Changing an antibody Fv against a DUF2188 protein

The target is a DUF2188 domain-containing protein from Alphaproteobacteria, possibly just one domain of it: MSRDNLYVEPRQDQWQVRSDNQQGDADLEIFDSKEAAVDAAILSAQNSAKRGRRGHVYVEESNGAFHLEREFEPGRI

The starting binder is an antibody Fv: VH: EVKLEESGGGLVQPGRSMKLSCVASGFTISDYDLNWVRQSPEKGLEWIAQIKSKDNNYETYYSDSVKGRFTISRDDSKSSVYLQMKNLRSEDMGIYYCTWKLAAKENWGQGTSVTVSS VL: DVVMTQTPLSLPVSLGDQASISCRSSQSVKDVVGNNILHWYLQKPGQSPKLLIHRASNLASGVPDRFSGSGSGTDFTLKISRVEAEDLGVYFCSQVLHYPYTFGGGTKLELK

Computed backbone of the complex, before any changes:
Amino acid sequence: MSRDNLYVEPRQDQWQVRSDNQQGDADLEIFDSKEAAVDAAILSAQNSAKRGRRGHVYVEESNGAFHLEREFEPGRI
Amino acid sequence: EVKLEESGGGLVQPGRSMKLSCVASGFTISDYDLNWVRQSPEKGLEWIAQIKSKDNNYETYYSDSVKGRFTISRDDSKSSVYLQMKNLRSEDMGIYYCTWKLAAKENWGQGTSVTVSS
Amino acid sequence: DVVMTQTPLSLPVSLGDQASISCRSSQSVKDVVGNNILHWYLQKPGQSPKLLIHRASNLASGVPDRFSGSGSGTDFTLKISRVEAEDLGVYFCSQVLHYPYTFGGGTKLELK
């Protein structure tokens, strides 16, 4: 089953949202807070679900490991 | 510039208590987990305790060697993390570091020395 | 507890030599997305540890590219292509995936 992964990562004093299909720093969306970055990633994952793909949001913890924050099944709004 | 500064160490008799403080500047600590790590010649680097960010309900974790004796806490409004140490033993002797662990932007403080001696 | 084993304990070198340090964990340190949650630190005399490499292979900010990290799961290696005087000190690996977090015993990089 196809899946879009969104990764919420700290970057200096800010937070970035990266997808599997993005490369390079110029394609990254940057936020001043973790909450804003997570909200944006959730919206992107929800849009993936509207397009028939699973949407997963992973958030990087302080130890450098990712955890699954949210998931959205295809066809859900 | 990001800076962590530990304080509160010194000489203490076995069985007594001591409270360490760590003040962060140059970043907002509320999004981050904070840790205490100690270093001694006998055991090297040893993780002691962690307190999670507000988003993770300030959950705390402890090494078995200090569980029940040490308490980690934080005050995000003061950019501070604390380690309350009770019933200190000779094996607690060492340099205590406060650390903010992000992958590419980790900082350790310079440490505060704890000596446990009669 | 995850045991972190470093070899060698002491690594005497001449400036300009290549250096290689091994770190092995008693359990896998891979997270849910397959990243190795293993970090490398350098501690110079009189200083606190400084992050060199995070997640096995990613250089921390300001670390020169003569440093590299590799490995996966349980077996990891740090390499220095040409040792400089500023690289001398004690190197530690650490896993921070499984509680309690644990460190290797250190490898002292020192002049012959």

The site centres on the target's S62–N63 turn and its flanking strands, from Y58 to L68. Nearby are strand residues Y7, P10 and W15, loop residue Q12, and K34 on a helix. At the start, the light chain covers Y58, E60 and N63 through F66, while the heavy chain meets P10, D13, W15, E61 and S62.

Numbering is sequential along each chain, and residues without a heavy-chain or light-chain label are the target's. Each mutant is compared with its parent, the best design so far. All structures and effects here are computed, not measured.

The first mutant combines heavy-chain L102S, at a CDR-H3 leucine resting on P10, with light-chain V32I, at a CDR-L1 valine against Y58. The pair is worth a look, because it improves predicted binding. The serine has no steady contact, but the isoleucine reaches F66 as well as Y58, and heavy-chain D33 gains a hydrogen bond to S62. Fuller coverage of the aromatic rings may explain the gain, though neither change is isolated. This becomes the parent.

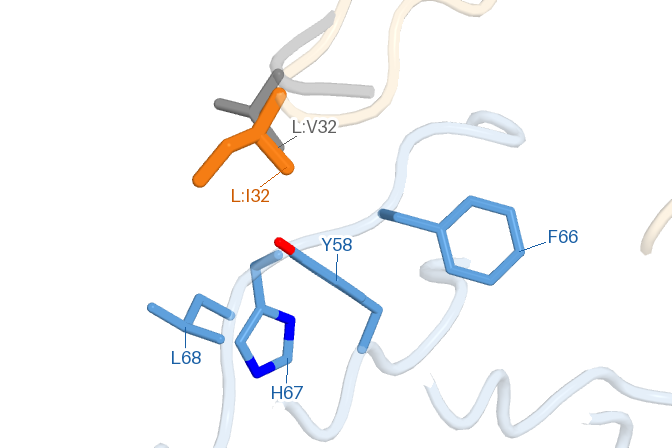
Light-chain V32I beside Y58, F66, H67 and L68, with the old side chain gray, the new one orange and target residues blue. Here and below, any dashes link polar atoms that lie close in one sampled model; only those that persist from model to model count as bonds in the text.

Light-chain D31N and I32L alter an aspartate that lies against A65 and hydrogen-bonds to the F66 backbone, and the isoleucine on Y58 and F66. Predicted affinity falls, so the parent stays. The pose shifts: asparagine bonds to the G64 backbone instead, leucine meets Y7 and F66, and light-chain R55 loses its salt bridge to E60. Contacts form elsewhere, but even these conservative changes seem to unseat the loop.

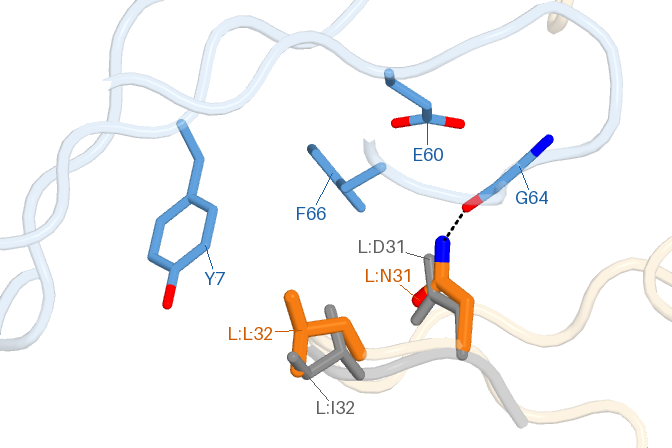
Light-chain D31N and I32L with Y7, E60, G64 and F66, the old binder laid onto the new pose.

Heavy-chain S53T changes a serine without a steady target contact, and light-chain V96A shortens a CDR-L3 valine that touches N63 and shares a backbone hydrogen bond with it. Basically, predicted binding goes nowhere, and the parent is kept. Alanine gives up the packing but retains the bond, suggesting that the valine's extra carbons contribute little.

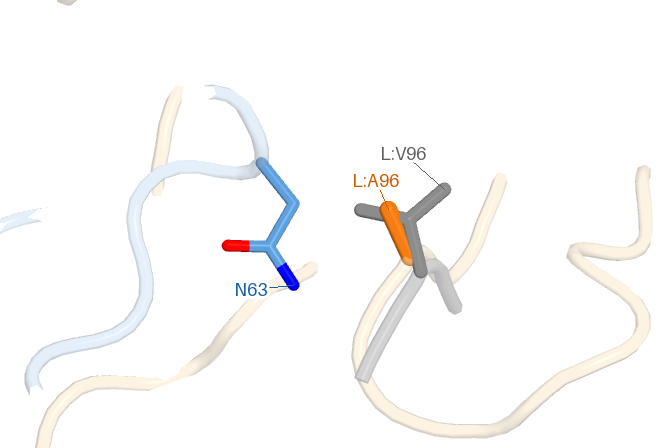
Light-chain V96A next to target N63.

Heavy-chain K105T comes with light-chain V33F and I37M. The lysine only grazes Q12, the valine sits against Y7, Y58 and F66, and the isoleucine rests on A65. This set deserves a look because it severely impairs predicted binding, and it is dropped. No reliable pose emerges. Phenylalanine may be too bulky for the valine's place, but the other changes could also be responsible.

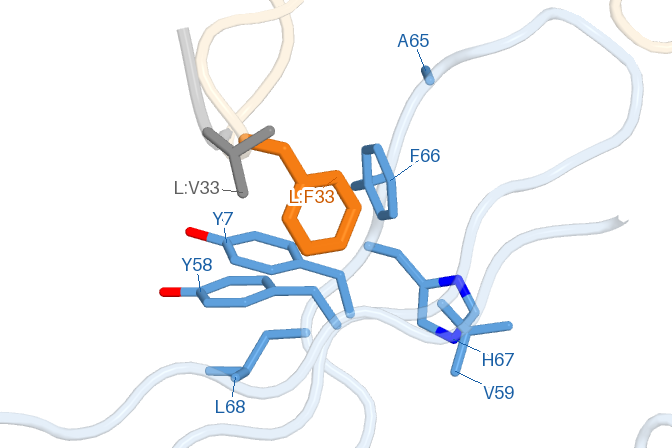
Light-chain V33F laid onto the parent's pose, among target residues including Y7, Y58, F66 and L68.

Heavy-chain N56D and S102K replace residues with no settled target partner, while light-chain Y101W replaces a tyrosine that just brushes N63. Predicted affinity improves over the parent. The aspartate, in CDR-H2, forms a salt bridge with K34, though it also lies near the like-charged E61. The lysine lies against P10 and W15, presumably using its long hydrocarbon stem, and the tryptophan covers N63. Any of these could help, and all are carried forward.

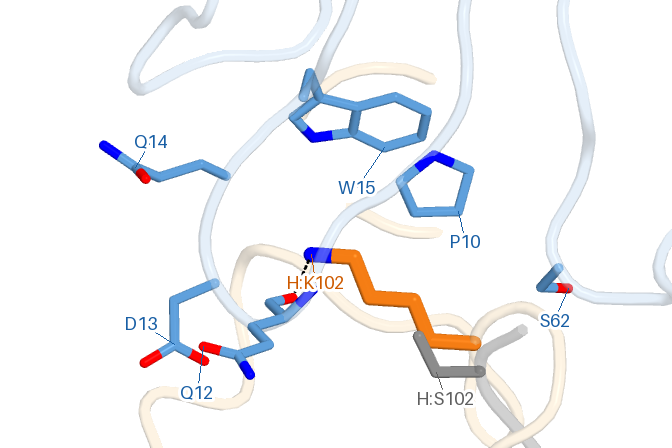
Heavy-chain S102K with P10, Q12, D13, Q14, W15 and S62.

Heavy-chain K101E reverses a charge resting on S62, and light-chain V33I enlarges the valine on Y58 and F66. In short, modelled binding stays put, as does the parent. Glutamate keeps the S62 contact and adds a hydrogen bond, and isoleucine extends to Y7. The additions bring no net gain, perhaps because stripping water from a carboxylate costs about what its bond returns.

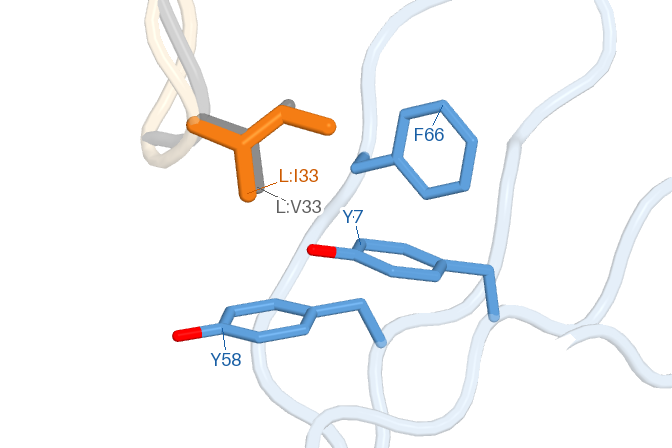
Light-chain V33I against Y7, Y58 and F66.

Heavy-chain D55E and D56E lengthen neighbouring aspartates, the former touching K34 and the latter salt-bridged to it. Predicted affinity is retained, and neither change is adopted. The salt bridge passes to heavy-chain E55, while heavy-chain E56 remains close to the negative E61. It looks like an even exchange, with K34 still paired to an acid.

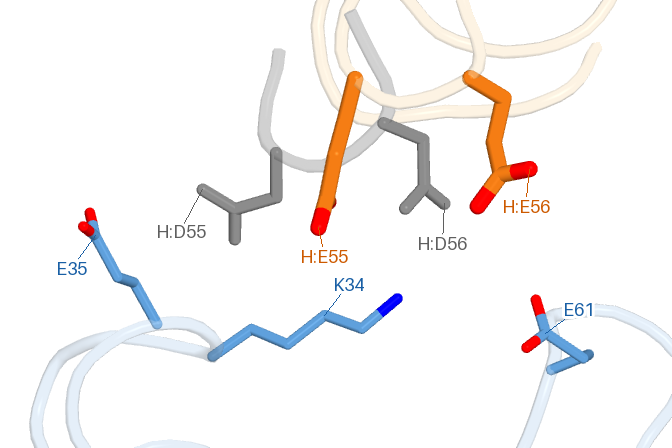
Heavy-chain D55E and D56E near K34, E35 and E61.

Light-chain V33S and L97R replace the valine on Y58 and F66 and a leucine that skims N63 and A65. Basically, they push predicted binding far downward, and both are discarded. Serine makes only glancing contact with Y7, Y58 and F66, and arginine hardly reaches N63. A small polar side chain probably leaves the aromatic patch poorly covered, although the added charge may hurt too.

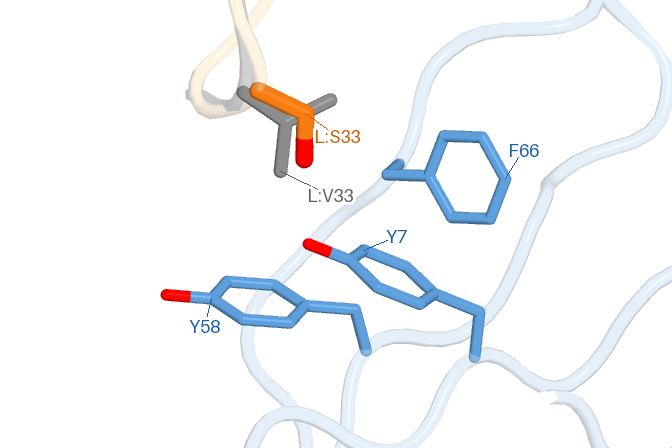
Light-chain V33S with Y7, Y58 and F66.

Heavy-chain K102Q changes the lysine on P10 and W15, alongside light-chain A60I at a position with no steady contact. Computed affinity holds level, and the parent stands. Glutamine keeps P10 but lets go of W15, while heavy-chain K101 comes off S62 and light-chain W101 off N63. The contacts don't explain why these losses cost so little, but the lysine's charge appears dispensable.

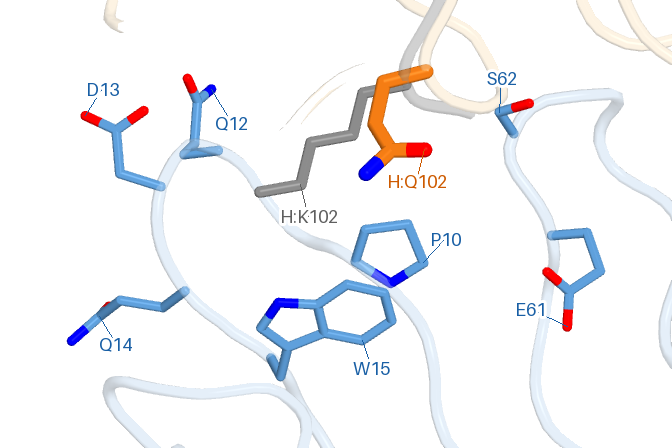
Heavy-chain K102Q among target residues including P10, W15, E61 and S62.

Heavy-chain K105N replaces the lysine grazing Q12, and light-chain D31V replaces the aspartate that engages A65 and the F66 backbone. Predicted affinity drops far below that of the parent, which stays. The mutant cannot be placed with confidence. A valine side chain cannot hydrogen-bond, so losing the link to F66 is a plausible cause, though a role for the lysine is not excluded.

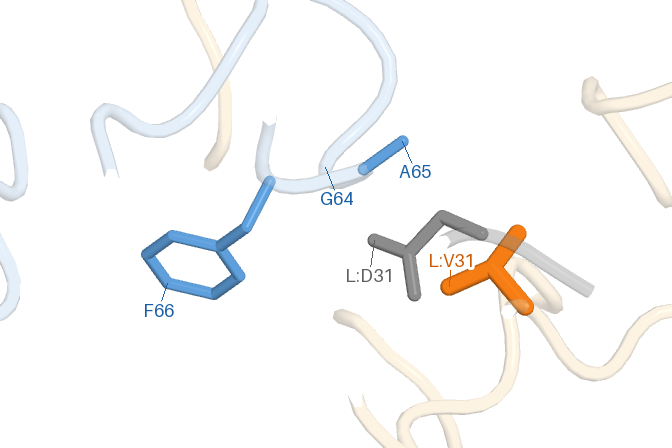
Light-chain D31V beside G64, A65 and F66.

Heavy-chain D56Q is combined with light-chain I37G and R55K. The aspartate pairs with K34, and the isoleucine lies on N63 and A65. The arginine salt-bridges E60, leans on G64 and hydrogen-bonds to that glycine's backbone. Together the changes send predicted binding sharply downward, and none is kept. With no trustworthy pose, I can only suggest reasons: glutamine lacks the charge, glycine removes the packing, and lysine cannot reproduce arginine's flat array of hydrogen-bond donors.

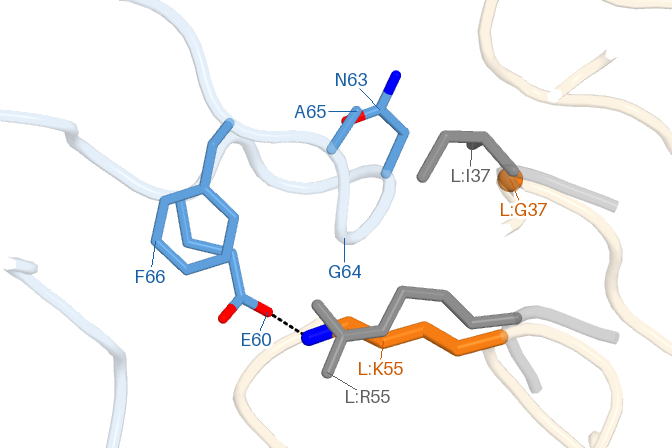
Light-chain R55K and I37G with E60, N63, G64, A65 and F66.

Light-chain V33I returns to the valine on Y58 and F66, now with light-chain N36S at an asparagine lacking a steady contact. The pair is informative because it doesn't move predicted binding, and the parent remains. Isoleucine again adds Y7, and serine finds no partner. The patch apparently accommodates an extra carbon here without rewarding it.

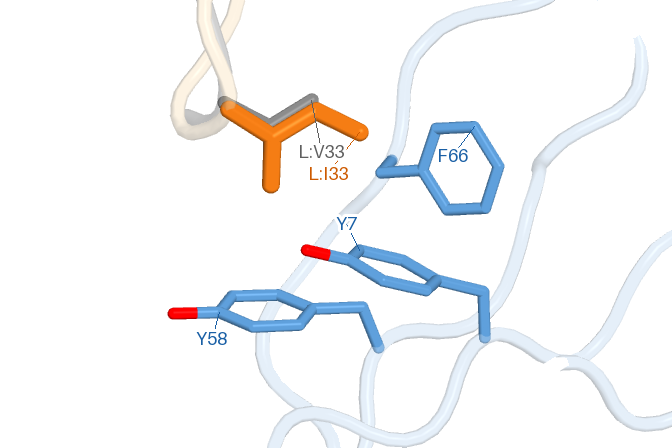
Light-chain V33I alongside target Y7, Y58 and F66.

Light-chain N35W and R55Y put aromatic rings in place of an asparagine brushing G64 and F66 and the arginine holding E60 and G64. Expected affinity is greatly diminished, so the parent is kept. No dependable pose is found. Tyrosine cannot form the E60 salt bridge, and this second steep loss on replacing the arginine points to its importance, though the tryptophan might also crowd the interface.

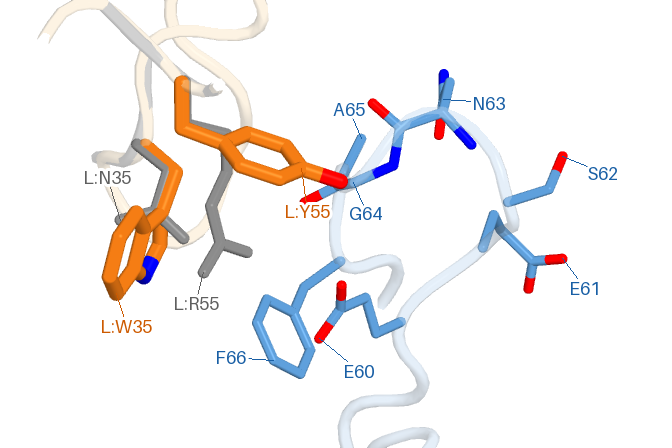
Light-chain R55Y and N35W laid onto the parent's pose, with target E60 through F66.

Heavy-chain D33S and K101E change residues that both lie against S62, the CDR-H1 aspartate also hydrogen-bonding to it. With them comes light-chain H54Y, at a framework histidine just touching G64. Basically, the set pushes predicted binding downward and is left behind. Serine scarcely meets S62, glutamate rests on S62 and N63, tyrosine has no steady contact, and heavy-chain K102 and A103 both leave P10. Since the glutamate was tolerated earlier, I suspect the loss of the aspartate, without ruling out the tyrosine.

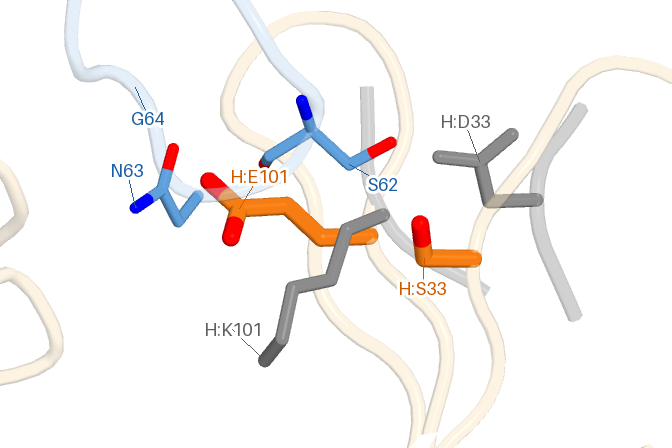
Heavy-chain K101E and D33S near S62, N63 and G64.

Heavy-chain T28N changes a threonine with no lasting target contact, and heavy-chain K101M changes the lysine on S62. This mutant merits attention because it improves predicted binding, and it becomes the parent. The asparagine also lacks a partner, while methionine spreads over S62 and N63. An uncharged side chain may be easier to bury against the turn than lysine or glutamate, although the methionine is not tested alone.

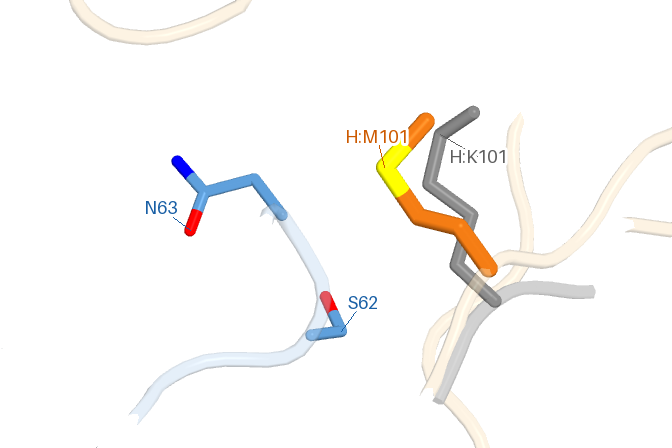
Heavy-chain K101M against S62 and N63.

Heavy-chain A103D and light-chain V33S replace an alanine on P10 and the valine on Y58 and F66. Predicted affinity ends up far below the parent's, and neither is kept. The aspartate touches P10 and R11 and hydrogen-bonds to the Q12 backbone, but the serine holds only F66. This serine has now accompanied a large loss with different partners, making weakened aromatic packing the likelier cause.

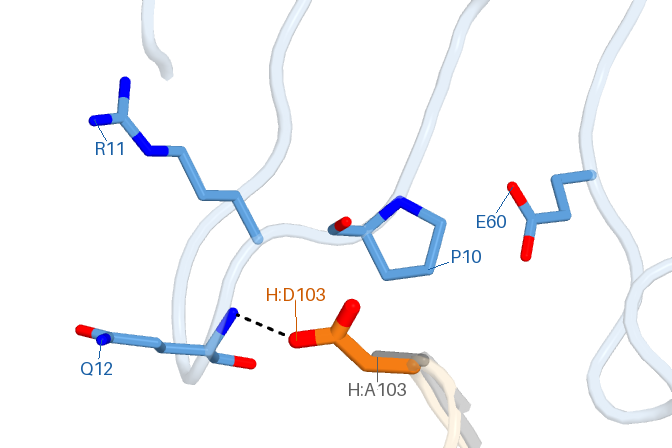
Heavy-chain A103D with P10, R11, Q12 and E60.

Heavy-chain K102F replaces the lysine on P10, and light-chain I32P replaces an isoleucine that now spans Y58, F66 and H67. Put simply, they drive predicted binding steeply downward, and the parent stands. Phenylalanine meets both P10 and W15, whereas proline keeps only a faint touch on F66. I suspect the proline, which sheds packing and may distort CDR-L1 by restricting its backbone, but the effects are not separated.

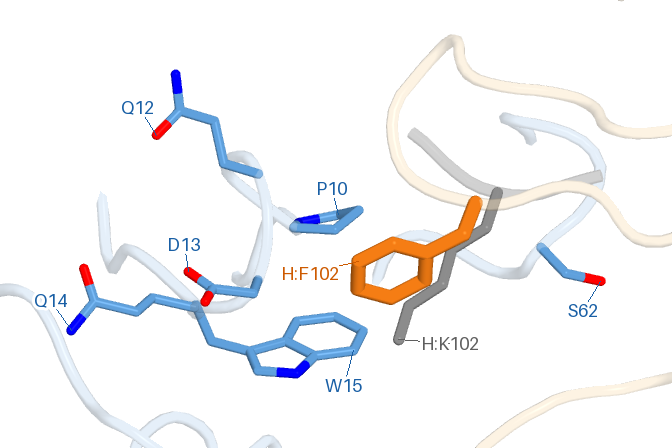
Heavy-chain K102F beside P10, Q12, D13, Q14, W15 and S62.

The best design overall carries heavy-chain T28N, N56D, K101M and L102K with light-chain V32I and Y101W. It is predicted to bind far better than the start, with moderate confidence in the modelled interface. Its sequence is: VH: EVKLEESGGGLVQPGRSMKLSCVASGFNISDYDLNWVRQSPEKGLEWIAQIKSKDDNYETYYSDSVKGRFTISRDDSKSSVYLQMKNLRSEDMGIYYCTWMKAAKENWGQGTSVTVSS VL: DVVMTQTPLSLPVSLGDQASISCRSSQSVKDIVGNNILHWYLQKPGQSPKLLIHRASNLASGVPDRFSGSGSGTDFTLKISRVEAEDLGVYFCSQVLHYPWTFGGGTKLELK

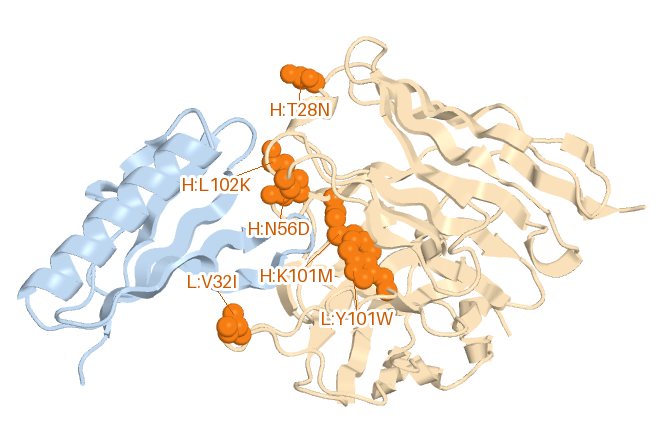
The whole final complex, with the target pale blue, the binder pale orange and side chains that differ from the start as orange spheres.

The predictions favor a binder that covers Y58 and F66 with medium-sized, branched hydrophobic side chains: isoleucine at light-chain 32, and valine or isoleucine at light-chain 33. Around that patch they favor keeping the polar anchors, light-chain D31 on the F66 backbone, light-chain R55 on E60 and G64, and heavy-chain D33 on S62. The best design surrounds N63 with heavy-chain M101 and light-chain I37, H39, V96 and W101. It also matches charges, offering heavy-chain K52 to E61 and an acid to K34, apparently workable from either heavy-chain 55 or 56. Heavy-chain 102, over P10, seems more forgiving, with glutamine serving about as well as lysine.

The predictions disfavor mutants with serine or phenylalanine at light-chain 33, leucine or proline at light-chain 32, or replacements of the polar anchors, even conservative ones. Changes at light-chain I37 and heavy-chain K105 also appear only in mutants that fare badly. Each warning rests on combined changes, but together they favor preserving the aromatic packing and the anchors before adding contacts elsewhere.